Researcher: The target is a LexA repressor DNA-binding domain-containing protein. Our nanobody sits against its N-terminal loop and the helix that follows.

Target sequence: MTKALLLTKKQLKVYDFINSHIDKERVPPTVREIAAHYKSVHSNVWRILRSLESSGYIKIHPAKPRGIEVLK

Starting nanobody: DVQLVESGGGLVQPGGSLRLSCAASGRTFSTRVMGWFRQAPGKAREFVVAILGGIVINDAVSLEGRFTISRDNAKNTVYLQINSLRPEDTAVYYCASDSNVDGYLIISPGTMDYWGQGTLVTVSS

Predicted complex (target, then binder):
Amino acid sequence: MTKALLLTKKQLKVYDFINSHIDKERVPPTVREIAAHYKSVHSNVWRILRSLESSGYIKIHPAKPRGIEVLK
Amino acid sequence: DVQLVESGGGLVQPGGSLRLSCAASGRTFSTRVMGWFRQAPGKAREFVVAILGGIVINDAVSLEGRFTISRDNAKNTVYLQINSLRPEDTAVYYCASDSNVDGYLIISPGTMDYWGQGTLVTVSS
């Protein structure tokens, strides 16, 4: 049987980073922290976060500092 | 190249448990999809469960909750805990790994690049 997700491996690795950051630091990372970790621009990080949100992996609370919430 | 070696198979009674191990070579272990497959006699090899980083990827076999994957990055080892074993779980269990190439996550026997030799699990009836 084949298991397929609508996410790339890169998108899932960002999700893993978010979970690991919460585990270690007890708070979700900021967009800036994610971008720094992957040496990526903020717009690319936002694209990945929106994909994770649309797939039900996270919720983004735009008015909240460190507003990434893990759902899975 | 990556080399994978399974261990921990054996003969168990129904309702029992086993922990399978997959020792991996190479420094890219933590960045690859690592998965467990099984093949019962006369059947196609089937996906059980996988892990990418700390993210578990389940499918029909593992969704029952009897199969738990974990990893130890210090030992480059992936584990499969199988609980409440049933005769239908009798199979050769294989560890497999993909390449580091990005793309949509697709897990099947055809998308995995590296395989171990397998370890036999036999559940007596």

Modeller: Every structure and outcome here is computed, with nothing measured. Numbering is sequential along each chain, not by an antibody scheme. Initially, the binder's CDR3 pairs with the target backbone between K3 and K9, while CDR2 covers target helix residues L12, K13, Y15 and D16.

Researcher: What do D59N in CDR2 and L105S in CDR3 do?

Modeller: Computed binding goes down sharply, with no reliable pose. L105 packed against target L5, K9 and L12, whereas D59 only grazed target M1 and K3. Lost hydrophobic packing is the likelier cause, though the edits aren't separated.

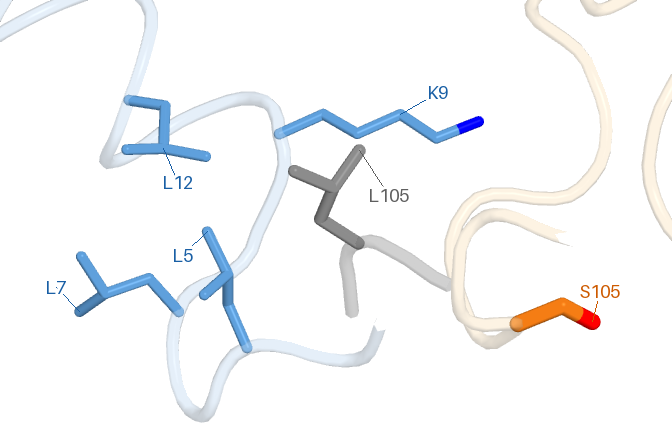
L105S overlaid on the earlier pose near target L5, L7, K9 and L12, with the old side chain gray, the new orange and the target blue. Dashes in these pictures mark polar contacts in a single prediction; the description keeps to bonds found in a majority of the models.

Researcher: And D102S with S108Y, both in CDR3?

Modeller: That mutant is a far poorer predicted binder and cannot be confidently placed. D102 hydrogen-bonded to the backbone of target K9 and K10, and S108 touched target T2. Either lost charge or added bulk could be responsible.

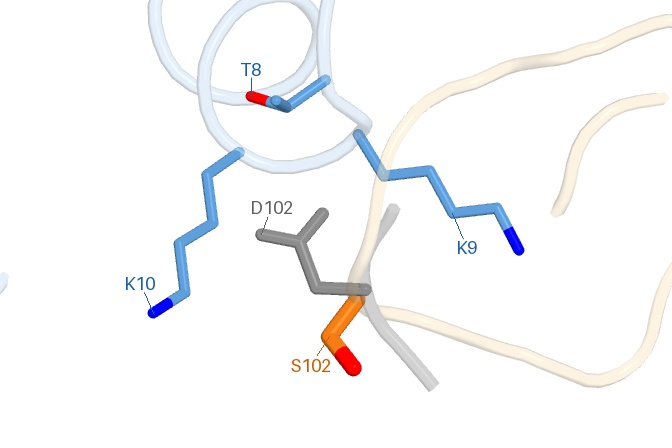
D102S beside target T8, K9 and K10.

Researcher: How about S99E and Y104L in that loop?

Modeller: They are expected to reduce affinity greatly, and the pose becomes uncertain. S99 only brushed target K9, but Y104 lay along target L6, L7 and T8. Leucine may cover that stretch poorly, although glutamate could also contribute.

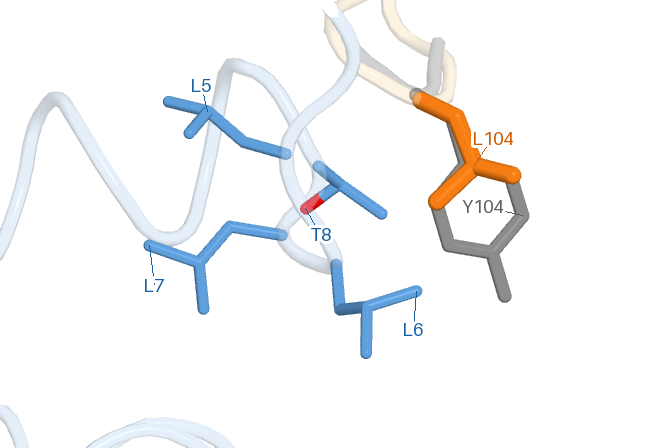
Y104L beside target L5 through T8.

Researcher: What about N58W in CDR2?

Modeller: The modelled interaction gets weaker. N58 hydrogen-bonded through its backbone to target K3, which tryptophan hardly contacts. The bulky ring may displace that backbone.

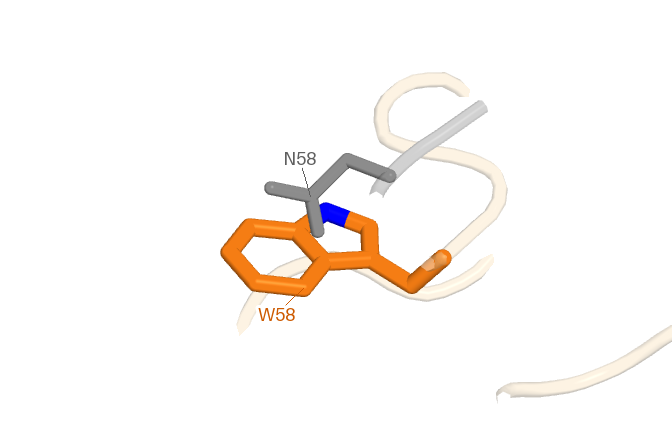
N58W, with no target residue near enough to draw.

Researcher: And L105I in CDR3?

Modeller: Computed binding goes up, making this the current lead. Isoleucine keeps the backbone bonds to target L5 and L7 and the old packing, adding target T8. Its branched hydrophobic side chain probably suits this extended strand. Binder I57 gains contact with target L5 and binder S99 bonds to target K9, while binder T31 loses its bond to target K13.

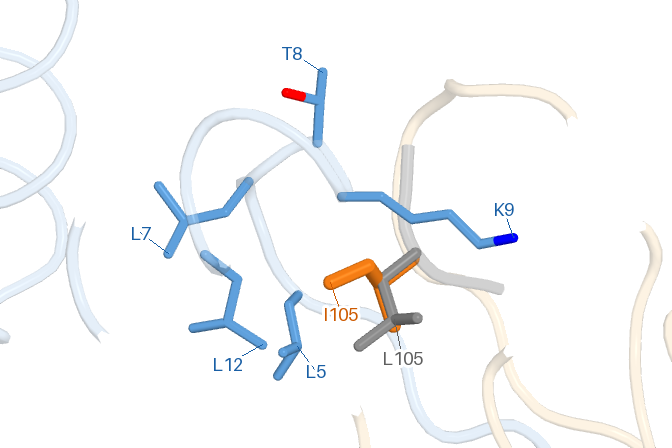
L105I among target L5, L7, T8, K9 and L12.

Researcher: Building on that, what do G54Q and I55V in CDR2 give?

Modeller: Together they are predicted to boost binding, and both join the current lead. Position 54 keeps its backbone bond to target D16, and valine, like isoleucine, meets target L12, Y15 and D16. Binder I57 loses target L5. These contacts don't explain the gain.

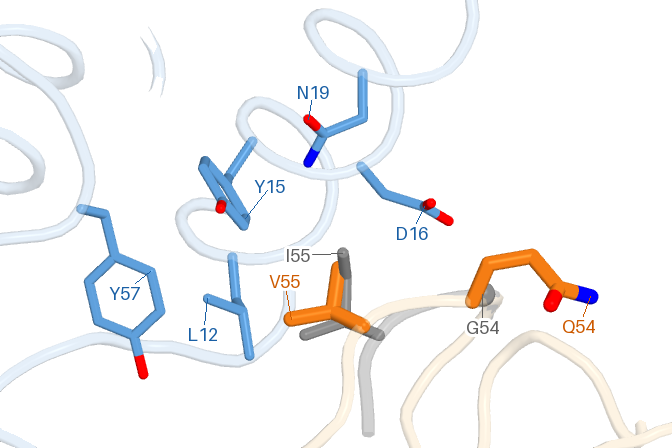
G54Q and I55V near target L12, Y15, D16, N19 and Y57.

Researcher: What about R32Y in CDR1 with L52Y in CDR2?

Modeller: The modelled interaction gets much weaker. Position 32 loses its faint contact with target K9, and position 52 keeps target K9 and L12 but loses K13. Neighbouring CDR2 contacts shift, and binder T31 loses a bond to target K9, so the rings may disturb how the loops sit.

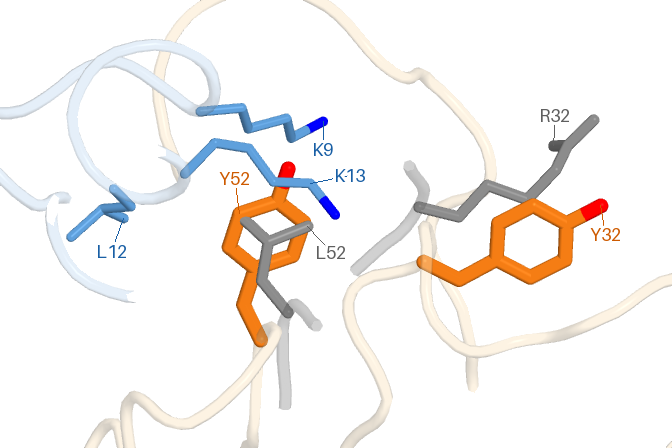
L52Y and R32Y near target K9, L12 and K13.

Researcher: And D102R alone, in CDR3?

Modeller: It is predicted to diminish binding severely, leaving no trustworthy pose. Aspartate bonded to the backbone of target K9 and K10, at the helix's start. Exposed amides there generally favor a negative hydrogen-bond acceptor, so arginine is probably mismatched.

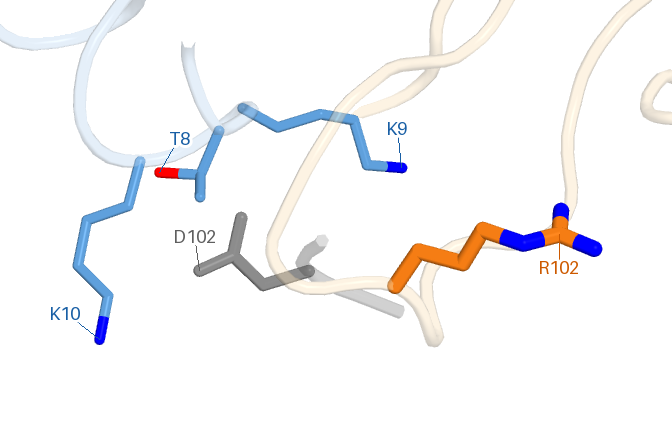
D102R overlaid on the earlier pose beside target T8, K9 and K10.

Researcher: What if CDR3 carries D98Y and D102L?

Modeller: Computed binding goes down steeply, and no dependable pose emerges. Neither replacement can reproduce D98's salt bridge to target K9 or D102's bonds to the helix backbone. Both losses plausibly matter.

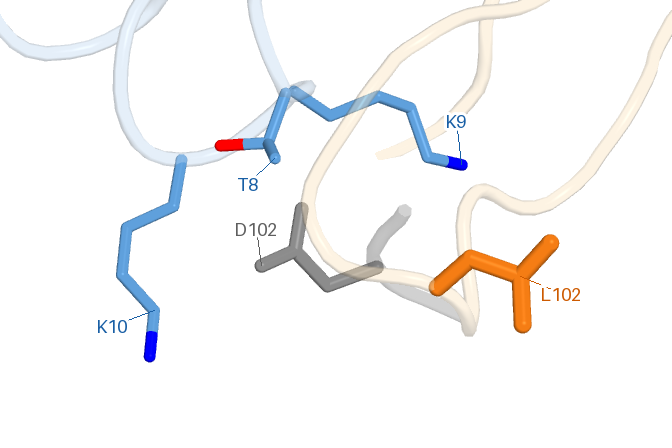
D102L overlaid on the earlier pose beside target T8, K9 and K10.

Researcher: And L52E in CDR2 with D98V in CDR3?

Modeller: This is a much poorer predicted binder, with uncertain placement. L52 rested against target K9, L12 and K13. Glutamate may fit their hydrocarbon portions badly, while valine removes the salt bridge to target K9.

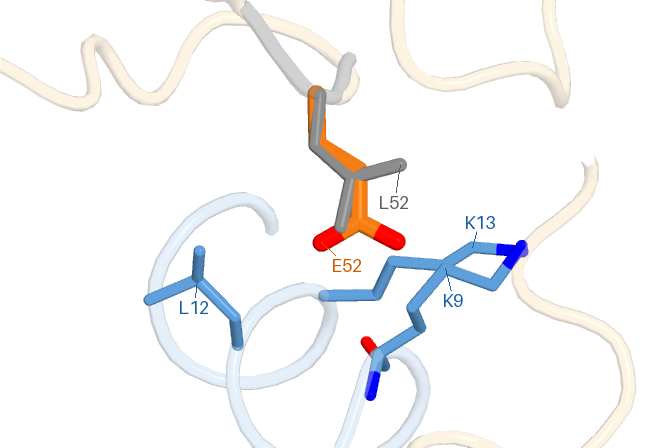
L52E overlaid on the earlier pose near target K9, L12 and K13.

Researcher: How does D59E in CDR2 fare?

Modeller: It is expected to reduce affinity. In the current lead, D59 packs against target K3, which glutamate only skims. Charge is unchanged, suggesting that the extra length fits less well.

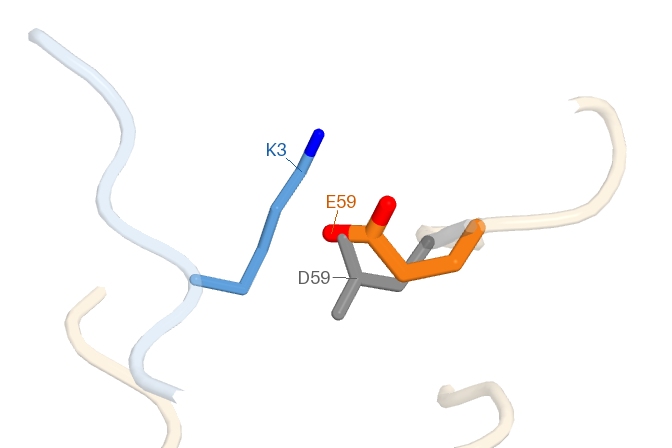
D59E beside target K3.

Researcher: And D102Y in CDR3?

Modeller: The modelled interaction gets far weaker. Tyrosine makes no stable contact, giving up the bonds to target K9 and K10. Binder S99 and V101 also lose their bonds to target K9, and binder L52 loses target K13. Aspartate seems to anchor the surrounding loop.

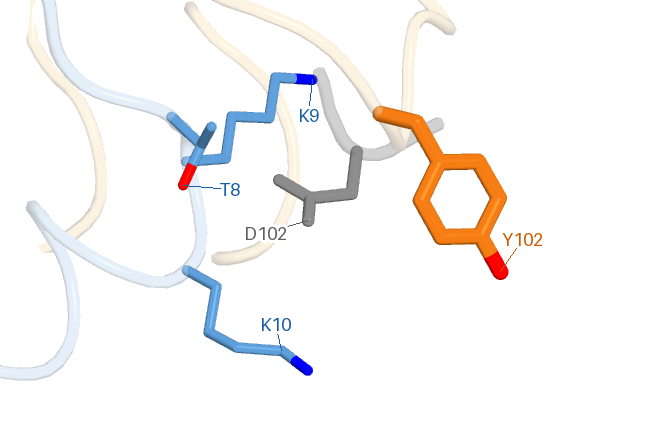
D102Y beside target T8, K9 and K10.

Researcher: What about I105L with I107G, also in CDR3?

Modeller: Computed binding goes down heavily, without a credible pose. Both positions paired with the target backbone, 105 at L5 and L7, and 107 at K3. Leucine made those bonds in the starting design, so glycine's flexibility is the stronger suspect.

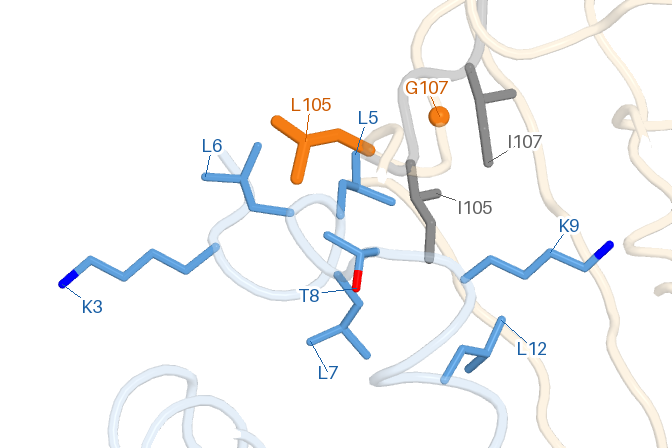
I105L and I107G along target K3, L5 through K9, and L12.

Researcher: And G53Y in CDR2 with S108N in CDR3?

Modeller: The pair is expected to enhance affinity, and this mutant becomes the current lead. Glycine scarcely reached target D16, whereas tyrosine lies against target K9, L12, K13 and D16 and hydrogen-bonds to the K9 backbone. N108 keeps contact with target T2 and adds a hydrogen bond. Either gain, or both, may outweigh contacts lost by binder L52, I57 and V101.

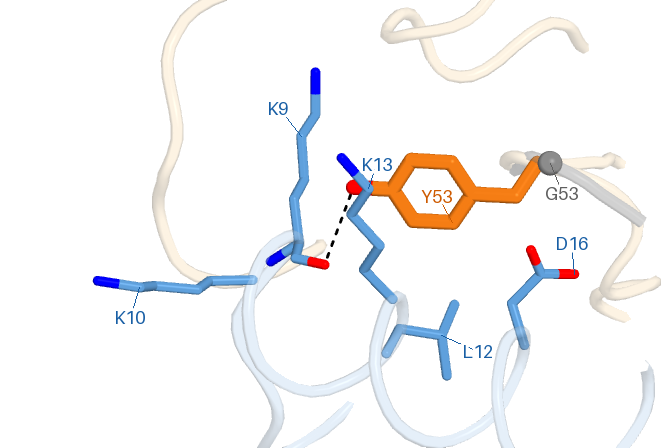
G53Y beside target K9, K10, L12, K13 and D16.

Researcher: From there, what do D102E and G103L in CDR3 do?

Modeller: They make a poorer predicted binder. Glutamate loses the bonds to the helix backbone and only grazes target K9, perhaps because it is too long. L103 keeps its backbone bond to target K9 and adds contact with T8, but binder Y104 and I105 lose packing against target L6 and L7, respectively.

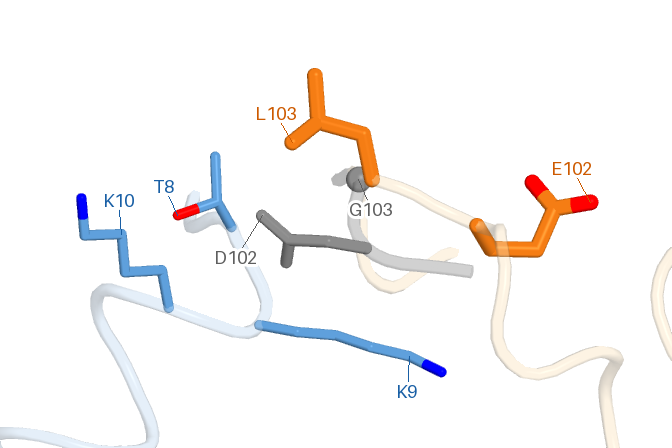
D102E and G103L near target T8, K9 and K10.

Researcher: How about R32F in CDR1 with D98I in CDR3?

Modeller: These are predicted to diminish binding greatly. R32's light touch and D98's salt bridge to target K9 vanish, with no steady replacements. Binder Y53, S99 and D102 also lose bonds to that lysine, suggesting the bridge organizes a wider network, though D98I isn't isolated.

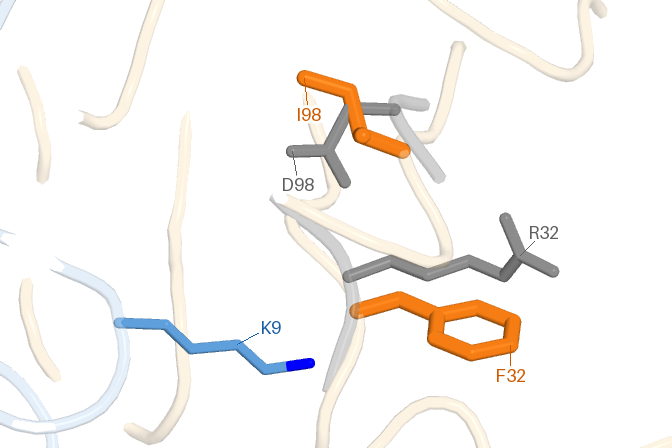
D98I and R32F near target K9.

Researcher: And I107D in CDR3?

Modeller: Computed binding goes down drastically, leaving the pose unresolved. I107 bonded to target K3 backbone to backbone, so that contact alone doesn't explain it. Isoleucine may hold the strand in shape better than aspartate or glycine.

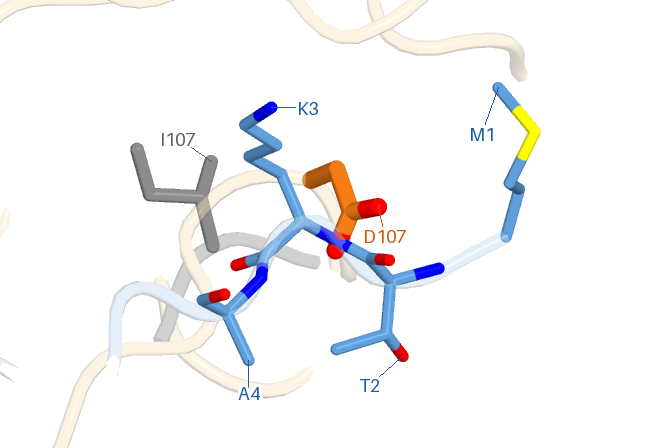
I107D overlaid on the earlier pose beside target M1 through A4.

Researcher: What about V55A in CDR2 with Y104L in CDR3?

Modeller: The modelled interaction gets much weaker. Alanine keeps target L12 but loses Y15 and D16, while leucine keeps target L7 but loses L6 and T8. Binder Q54 also loses its bond to target D16. Both smaller side chains probably cover too little surface.

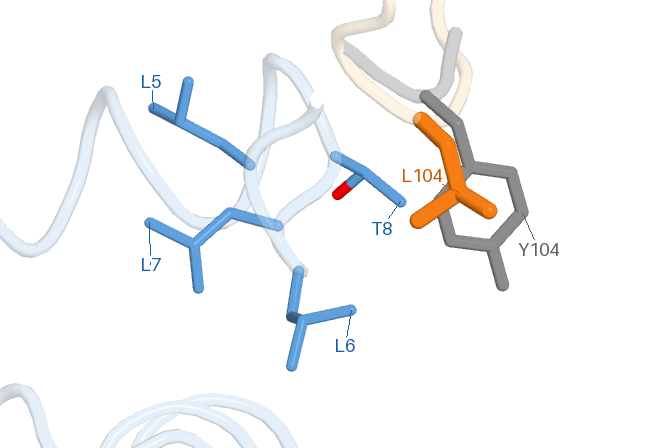
Y104L alongside target L5, L6, L7 and T8.

Researcher: Which design comes out best overall?

Modeller: The one carrying G53Y, G54Q, I55V, L105I and S108N. It is a far better predicted binder than the start, with a confidently modelled interface.

Final nanobody: DVQLVESGGGLVQPGGSLRLSCAASGRTFSTRVMGWFRQAPGKAREFVVAILYQVVINDAVSLEGRFTISRDNAKNTVYLQINSLRPEDTAVYYCASDSNVDGYIIINPGTMDYWGQGTLVTVSS

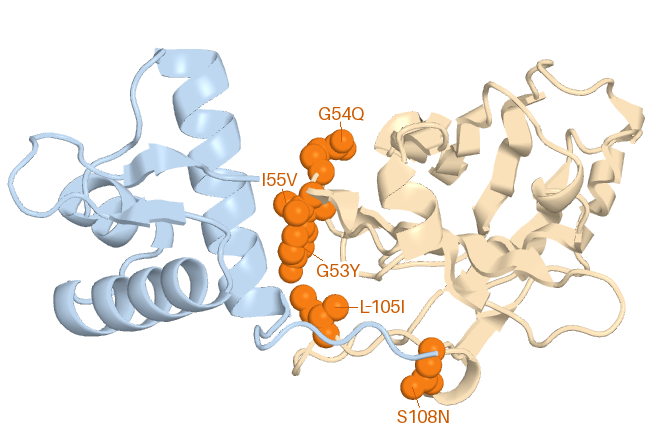
The final complex, with the target pale blue, the binder pale orange and side chains that differ from the start as orange spheres.

Researcher: So what does this target want from a binder?

Modeller: The predictions favor a CDR3 strand paired with the target's N-terminal loop, with a broad aromatic at 104 and isoleucines at 105 and 107. They favor aspartates around target K9: binder D98 for its charge, and D102 for the backbone at the helix's start. Over the helix, they favor hydrophobic binder L52 and V55 with aromatic Y53, though Y53 shares its credit with polar N108 at target T2.

They disfavor replacing either of those aspartates, lengthening binder D59 or putting tryptophan at 58. Shrinking the hydrophobic side chains at the interface, or making them polar, also looks best avoided, although much of that evidence comes from paired edits.